The binder covers a patch of L-rhamnose mutarotase, a bacterial enzyme, where helical surface meets neighbouring loops. It is a 90-residue minibinder that presents two helices to this patch. Every structure here, and every gain or loss in binding, comes from computation, with no measurement to confirm it.

Target sequence: MQKFGQVIRLKPEHYDEYVKAHAEVWPEVLAQIKASHIQNYSIFHHDGLLFAYFEYVGHDFEGDMAAMAADPITQKWWAWMKPMQQPLPEAGEAWWQNMEQVFELN

Starting binder: SERERRREELLRELREESAILKKLVAKDNGPLEIQQRAEEVVKNQGGAAAEVARGVIKIAQGIRAYLFPLRAKVVGKRAPITAQIDELDQ

Predicted structure:
């Protein structure tokens, strides 16, 4: 199992739309996330930042991410979400910035 | 063990299909982005700009329609491999 913490900026004018959309995520988007072996996926907002946490329990992370990117409904969801978000400068070509894990209690 | 050897064989097969899928997704990314930008032009503009954008959409859709069955086949191949690995890991 791998743990991921990610951060991206949410444009302040899109806060209400973003929160409303995530109260009722499309079933096909949820199904694809589960098929990609992602679990315990949460997104938190504070002061214009979105913090995502999820766990990956699959066998081929890059392959599962490619399968998610190949899903047409997921592509439509991302086309709606990405204009509301602003990548951090350090993210480079990655959309969400991966954060370093500095503590764990099992 | 036989279980570990079988698991390693399935992982190799999965990685091979994943490499194919990554290439197909990479080929689809450009046409997808172009289509999405052109759809926004049609939504927000009219006249000549919208007519040009509709032409762009049609070209991008053609490329993506060619790629879609190739991606779907690989996704379909990966699913049972993943399920077999999951079963071995229980």
């Amino acid at each position: 199992m791998q743990k991921f913490g990610q951060v991206i900026r949410l444009k302040p004018e899109h806060y209400d739309e973003y929160v409303k959309a995530h109260a009722e995520v499309w079933p096909e988007v949820l199904a694809q996330i589960k098929a990609s072996h992602i679990q315990n996926y949460s997104i938190f907002h504070h002061d214009g930042l979105l913090f995502a946490y999820f766990e990956y329990v699959g066998h081929d992370f890059e392959g599962d991410m490619a399968a998610m990117a190949a899903d047409p409904i997921t592509q439509k969801w991302w086309a709606w979400m990405k204009p509301m978000q602003q990548p951090l400068p350090e993210a480079g070509e990655a959309w969400w910035q991966n954060m370093e894990q500095v503590f764990e209690l099992n | 063990s036989e279980r570990e050897r079988r698991r390693e064989e399935l992982l190799r097969e999965l990685r091979e299909e994943s490499a194919i899928l990554k290439k197909l997704v990479a080929k689809d990314n450009g046409p997808l982005e172009i289509q999405q930008r052109a759809e926004e032009v049609v939504k927000n503009q009219g006249g000549a700009a919208a007519e040009v954008a509709r032409g762009v959409i049609k070209i991008a859709q053609g490329i993506r329609a060619y790629l879609f069955p190739l991606r779907a086949k690989v996704v379909g191949k990966r699913a049972p491999i993943t399920a077999q690995i999951d079963e071995l890991d229980q």

The patch runs from the target's loop residues His37, His59 and Asp60, past acidic Glu62 and Asp64, over small Gly63, Ala66, Ala67 and Ala70, to Pro72 and Gln75. Each variant swaps binder residues in the best design so far, called the reference, which is initially the starting binder.

Would K22E with L32A make a stronger or a weaker candidate? On the binder's first helix, Lys22 forms a salt bridge with the target's Glu62, and Leu32 rests against its Gln75.

Much weaker, the prediction says. No dependable bound arrangement emerges. Glutamate probably repels the target's Glu62, while alanine offers less packing surface than leucine.

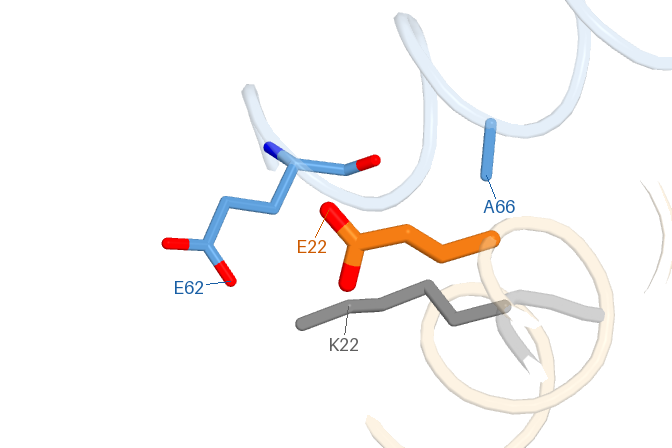
K22E overlaid on the earlier pose near the target's Glu62 and Ala66, with the old side chain gray, the new one orange and target residues blue. Each close-up shows one of several predicted models, with close polar atoms joined by dashes; the discussion ignores those that don't recur across predictions.

Imagine R7Y with L21K, both on the first helix, where Arg7 grazes the target's His59 and Leu21 lies over its Ala66 and Ala67. How would affinity compare?

Predicted affinity is far lower, and the model cannot place the binder with confidence. Lysine is the likelier culprit, since alanine methyl groups offer nothing to compensate a buried charge.

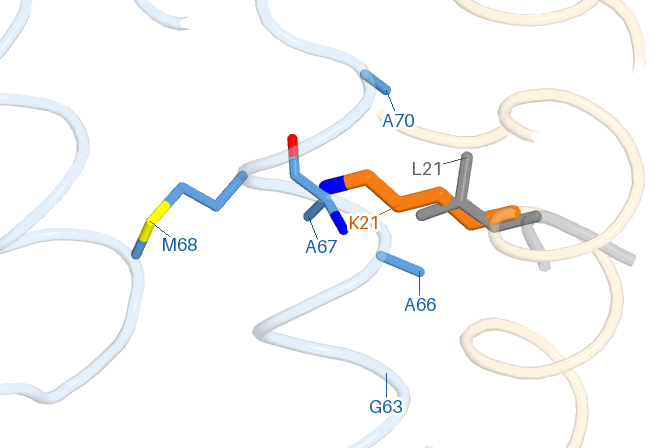
L21K overlaid on the earlier pose, with the target's Ala66, Ala67 and Ala70.

How would binding shift with L11D and D89M? Leu11, on the first helix, and Asp89, at the end of the second, both brush the target's His59.

It would likely weaken sharply, with no settled pose. Such light contacts hardly explain this, though aspartate favors helices less than leucine does.

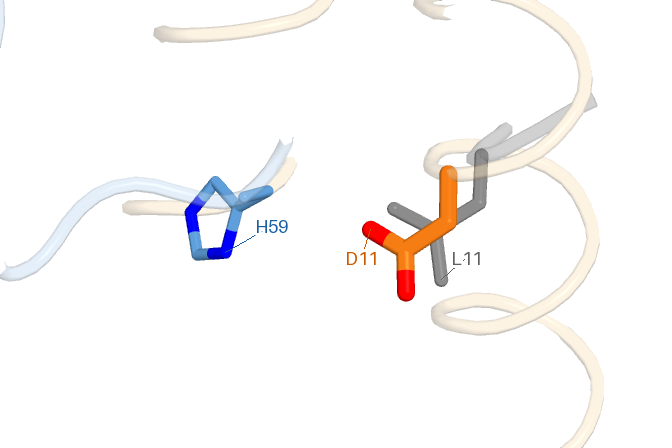
L11D overlaid on the earlier pose, beside the target's His59.

Would R15H with P80A cost the binder its grip? Arg15, on the first helix, just reaches the target's Asp60; Pro80, within the second, makes no lasting contact.

No, the predicted grip tightens, and this variant becomes the reference. His15 packs against the target's Asp60, and the binder's Arg78 gains a hydrogen bond to the backbone of target Gly63. Removing proline may regularize the helix carrying Arg78, but either swap could be responsible.

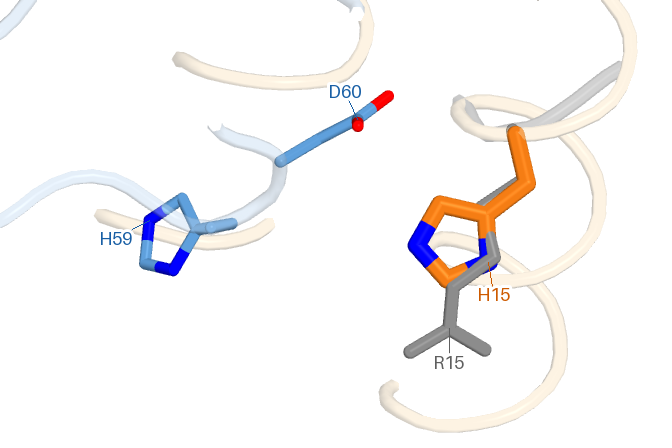
R15H with the target's His59 and Asp60.

Is there reason to worry about H15N with R64Y? His15 sits against the target's Asp60, and Arg64, on the second helix, hydrogen-bonds to its Gln75.

Yes, binding is predicted to worsen. Asn15 scarcely reaches the target's Asp60, and Tyr64 trades the hydrogen bond for packing on its Pro72. The binder's Leu32 and Glu33 gain packing on target Pro72 and Ala79, while its Arg71 leans on target Ala70 but loses a backbone hydrogen bond there. The added packing apparently cannot repay these losses.

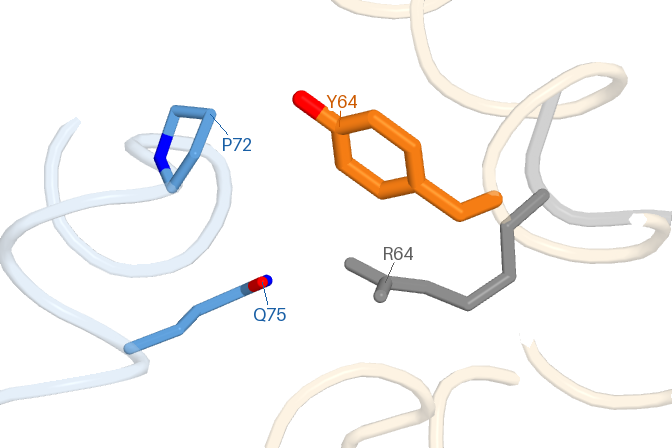
R64Y with the target's Pro72 and Gln75.

Is R64L with D89S a stronger or a weaker candidate? Arg64 donates its hydrogen bond to the target's Gln75, and Asp89 skims its His59.

Far weaker, it seems, with no convincing complex predicted. Leucine's side chain cannot hydrogen-bond, so both replacements of Arg64 are consistent with that polar link mattering.

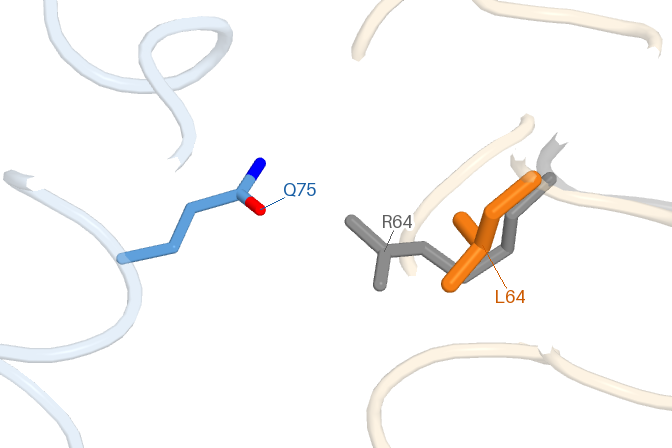
R64L overlaid on the earlier pose, beside the target's Gln75.

Suppose the binder carries S18L and T82F. Ser18, on the first helix, hydrogen-bonds to the target's Asp60, and Thr82, on the second, now only grazes its His37 and His59. What happens to affinity?

It is predicted to fall steeply, leaving the pose uncertain. Leucine removes a hydroxyl partner for the target's carboxylate, and phenylalanine may crowd the loops.

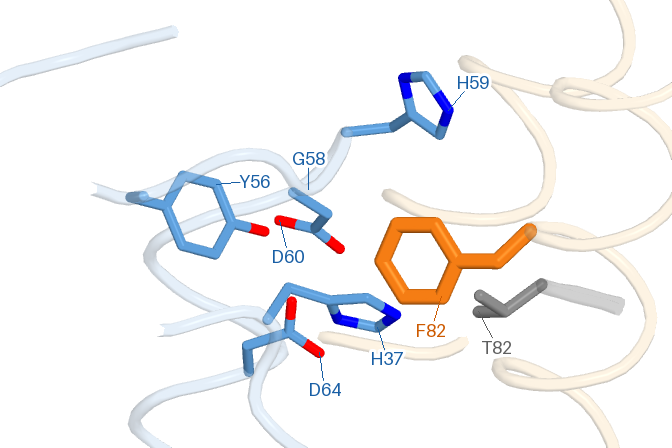
T82F among the target's His37, His59, Asp60 and Asp64.

Which way would V25T and R78K move binding? Val25, on the first helix, covers the target's Ala70. Arg78 forms salt bridges with the target's Asp60 and Asp64, lies over its Gly63 and hydrogen-bonds to that residue's backbone.

Binding would probably weaken greatly; no reliable pose is found. Lysine keeps the charge but lacks arginine's flat guanidinium group, which can serve several partners at once. Threonine also brings a hydroxyl to a nonpolar contact.

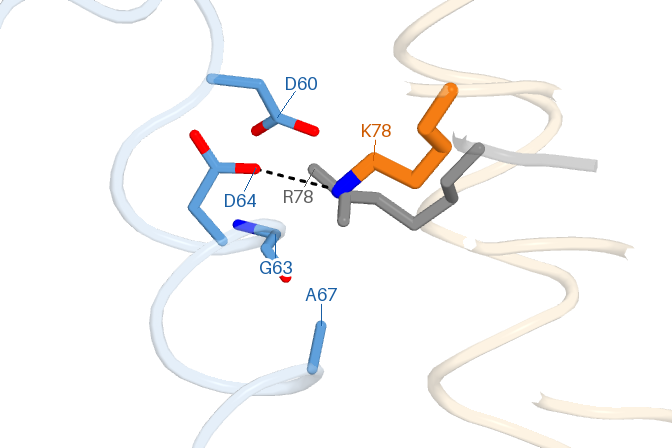
R78K with the target's Asp60, Gly63, Asp64 and Ala67.

Would the grip loosen with D28A and D89N? Asp28, on the first helix, lightly touches the target's Gln75, as Asp89 does its His59.

Yes, the modelled grip loosens drastically, and the binder has no clear placement. Each swap removes a negative charge, but these faint contacts leave the result unexplained.

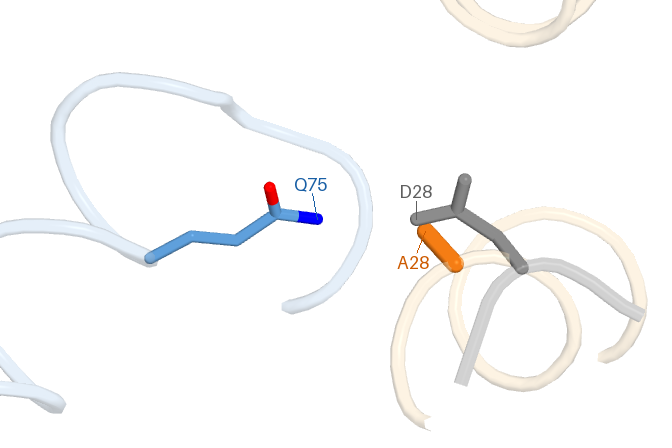
D28A overlaid on the earlier pose, beside the target's Gln75.

Should D28E with D86Y concern us? Asp28 sits at the fringe of the target's Gln75, and Asp86, late in the second helix, hydrogen-bonds to its His59.

Yes, predicted binding is much worse, without a trustworthy pose. A bulky tyrosine probably cannot reproduce aspartate's short link to the histidine. The longer acid at 28 may also contribute.

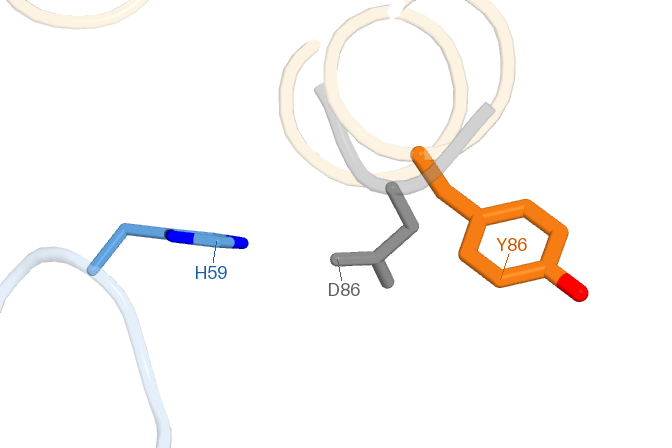
D86Y overlaid on the earlier pose, beside the target's His59.

Would R78D with I85Y be stronger or weaker? Arg78 engages the target's Asp60, Gly63 and Asp64, while Ile85, farther along the same helix, packs against its His59.

Much weaker by prediction, with no well-defined complex. Aspartate at 78 would face two target acids, probably turning attraction into repulsion, and tyrosine may fit poorly in isoleucine's place.

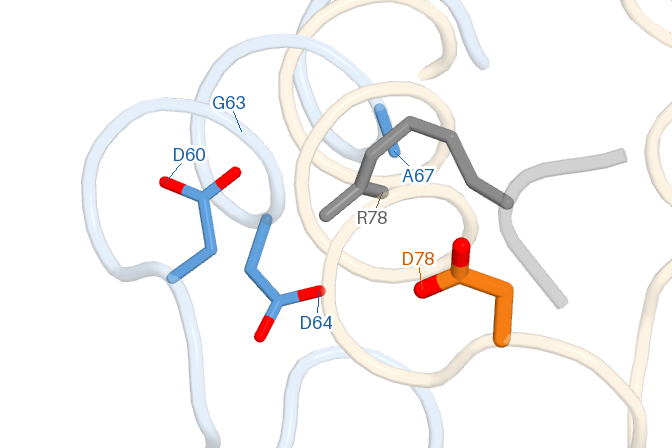
R78D overlaid on the earlier pose, with the target's Asp60, Gly63, Asp64 and Ala67.

Consider L14I with L21S. Leu14, on the first helix, leans on the target's Asp60, and Leu21 covers its Ala66 and Ala67. How does affinity compare?

Expected affinity is far lower, and the binding arrangement is unresolved. Serine, like lysine earlier, is a polar replacement, suggesting that the alanines need a nonpolar cover. Isoleucine's branching near the backbone could hurt too.

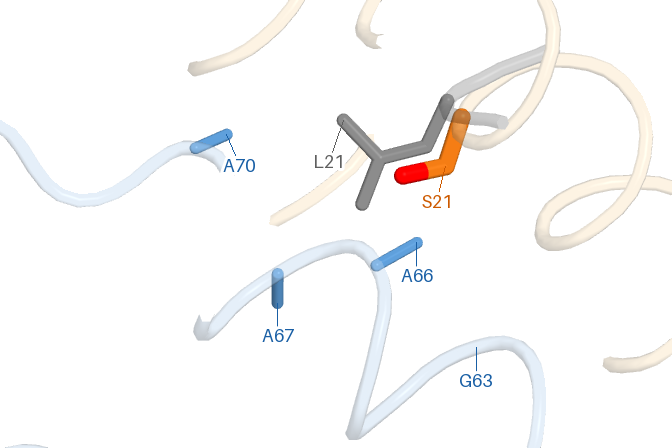
L21S with the target's Gly63, Ala66, Ala67 and Ala70.

How would binding respond to H15R and L32H? His15 packs against the target's Asp60, and Leu32 against its Gln75.

It would likely weaken a great deal. Both new residues merely brush those partners, although the binder's Arg71 gains packing on target Ala70. Looser fit at both positions is a plausible cause, but the starting binder also has Arg15, which casts suspicion on His32.

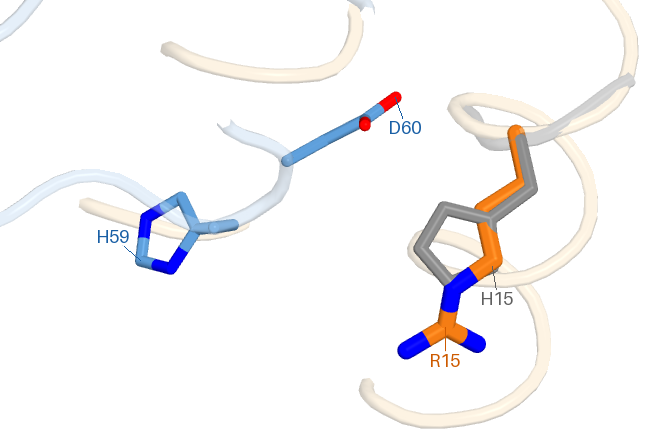
H15R with the target's His59 and Asp60.

Would the binder lose its hold with K22M and Q36N? Lys22 pairs with the target's Glu62, and Gln36, on the first helix, grazes its Gln75 and Ala79.

No, the hold is predicted to tighten, giving a new reference. Met22 lightly touches the target's Glu62 and Ala66, and Asn36 just its Ala79. These contacts do not explain the gain, but the salt bridge appears dispensable. If position 22 contributed to the K22E variant's loss, repulsion is the likelier reason.

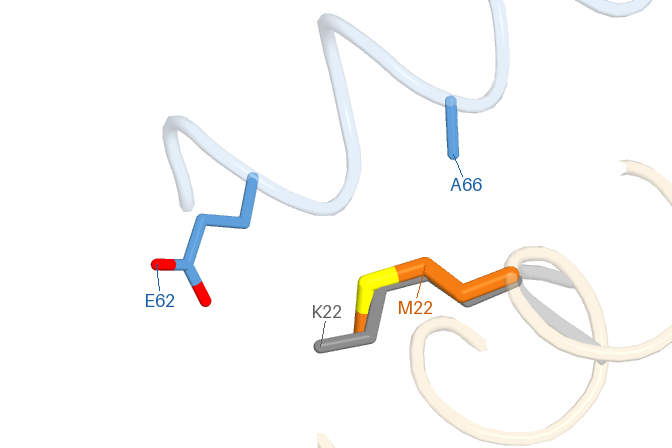
K22M with the target's Glu62 and Ala66.

Are R7K and R71F cause for concern? Arg7 skims the target's His59, and Arg71, on the second helix, hydrogen-bonds to the backbone of its Ala70.

No, predicted binding is about the same, and the reference stays. Lys7 still skims the target's His59, Phe71 packs on its Ala70, and the binder's Leu11 gains packing on that histidine. Meanwhile the binder's Val25 and Phe68 lose their packing on target Ala70 and Pro72, so gains and losses may cancel.

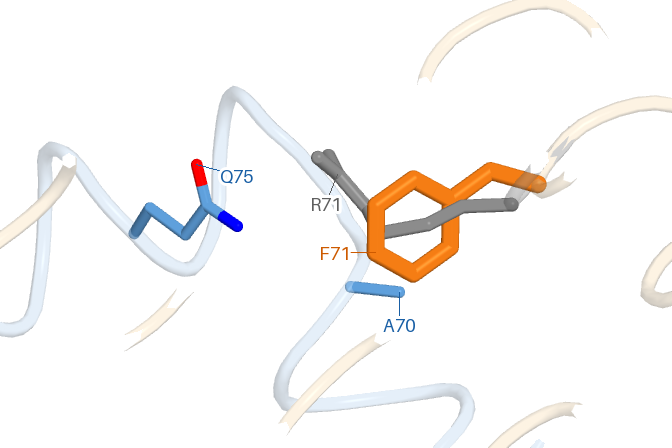
R71F with the target's Ala70 and Gln75.

Does E40R with R71M make a stronger or a weaker candidate? Glu40, on the first helix, has no persistent target contact, and Arg71 bonds to the backbone of target Ala70.

Stronger, according to the prediction, and both swaps join the reference. Arg40 brushes the target's Ala79 and Pro83. Met71 packs on its Ala70, which the binder's Val25 ceases to cover. Flexible methionine may suit this small nonpolar spot better than rigid phenylalanine, though the charge reversal at 40 could equally account for the gain.

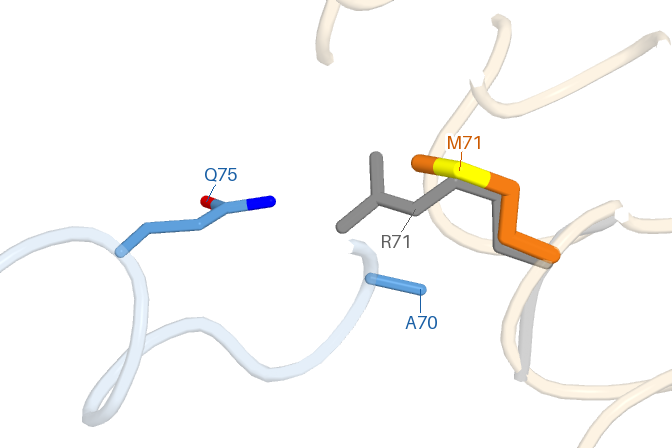
R71M with the target's Ala70 and Gln75.

Picture T82L with D86T. Thr82 lies at the edge of the target's His37 and His59, and Asp86 hydrogen-bonds to the latter. Where does affinity land?

Far below the reference, in the model. Leu82 only grazes the target's His37, His59 and Asp64, and Thr86 makes no steady contact. Losing the histidine bond is a likely cause, although this variant and the D86Y one both carry a second swap.

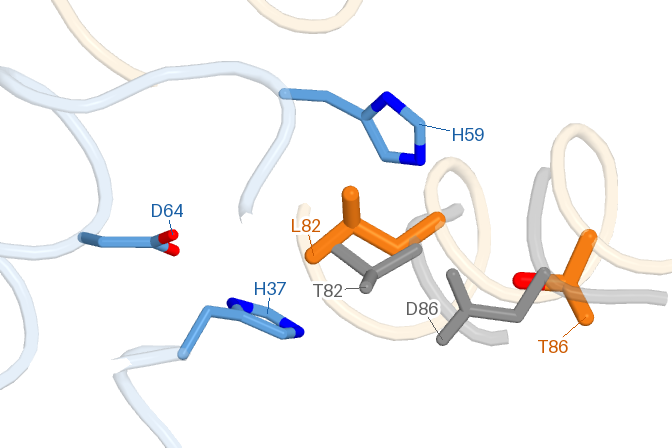
T82L and D86T with the target's His37, His59 and Asp64.

How would binding shift with L32M and F68M? Leu32 rests on the target's Gln75, and Phe68, on the second helix, on its Pro72.

It would probably change little, so the reference stands. Met32 keeps the packing on target Gln75, Met68 has no stable contact, and the binder's Val25 returns to target Ala70. Methionine seems to supply leucine-like nonpolar bulk at 32, unlike alanine or histidine, and the ring at 68 looks expendable.

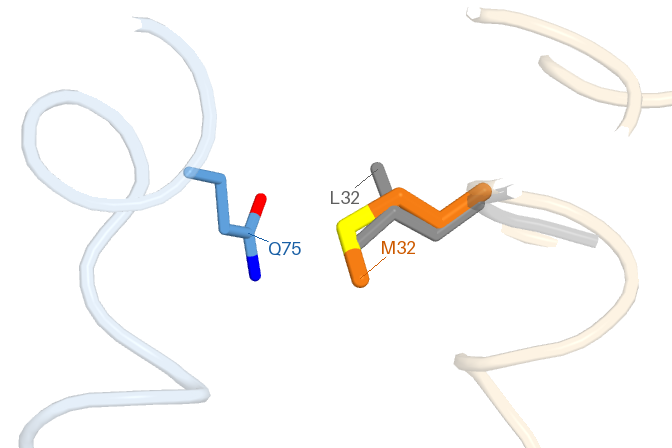
L32M beside the target's Gln75.

Would F68Y with R78Y loosen the grip? Phe68 packs on the target's Pro72. Arg78 now holds the target's Gly63 through packing and a backbone hydrogen bond, and its Asp64 through a salt bridge.

Yes, the predicted grip is much looser. Tyr68 still packs on the target's Pro72. Tyr78 lies against the target's Gly63 and Asp64, hydrogen-bonding to the latter and to backbone at both Asp60 and Asp64. Neutral contacts apparently cannot replace the salt bridge. Together with the lysine variant, this suggests that arginine's charge and shape both matter.

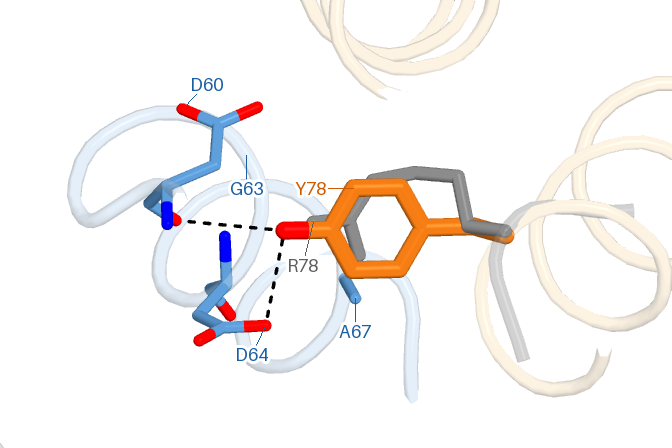
R78Y with the target's Asp60, Gly63, Asp64 and Ala67.

The best design overall carries R15H, P80A, K22M, Q36N, E40R and R71M. It is predicted to bind far better than the starting binder, with a confidently modelled interface.

Final binder: SERERRREELLRELHEESAILMKLVAKDNGPLEIQNRAERVVKNQGGAAAEVARGVIKIAQGIRAYLFPLMAKVVGKRAAITAQIDELDQ

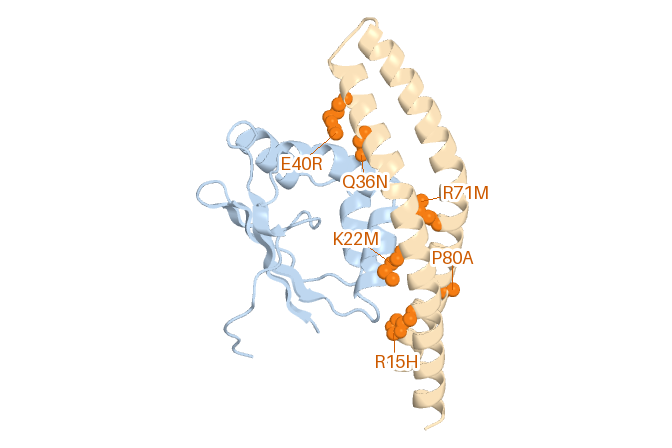
The final complex, with the target pale blue, the binder pale orange and side chains that differ from the start as orange spheres.

What does this target want from a binder? Swaps come in pairs, so each preference is an inference. At the target's acidic end, the predictions favor arginine at binder position 78 to engage Gly63 and Asp64. Around the target's Asp60, they favor Ser18 as a hydrogen-bond donor, with Leu14 and His15 packing alongside. Against its His59, they favor nonpolar Ile85 and hydrogen-bonding Asp86.

Over the target's Ala66, Ala67 and Ala70, the predictions favor nonpolar cover, supplied by the binder's Leu21, Val25, Val75 and Met71, with neutral Met22 against target Glu62. The target's Gln75 is best served by Arg64 for hydrogen bonding and leucine or methionine at 32 for packing, while the binder's Asn36 rests on target Ala79.

The predictions argue against acids facing the target's acids, polar residues at binder position 21, larger side chains at 82, and replacing Arg78 even with lysine. They also counsel caution with the binder's Asp28 and Asp89, since every variant altering either fares far worse despite their faint contacts.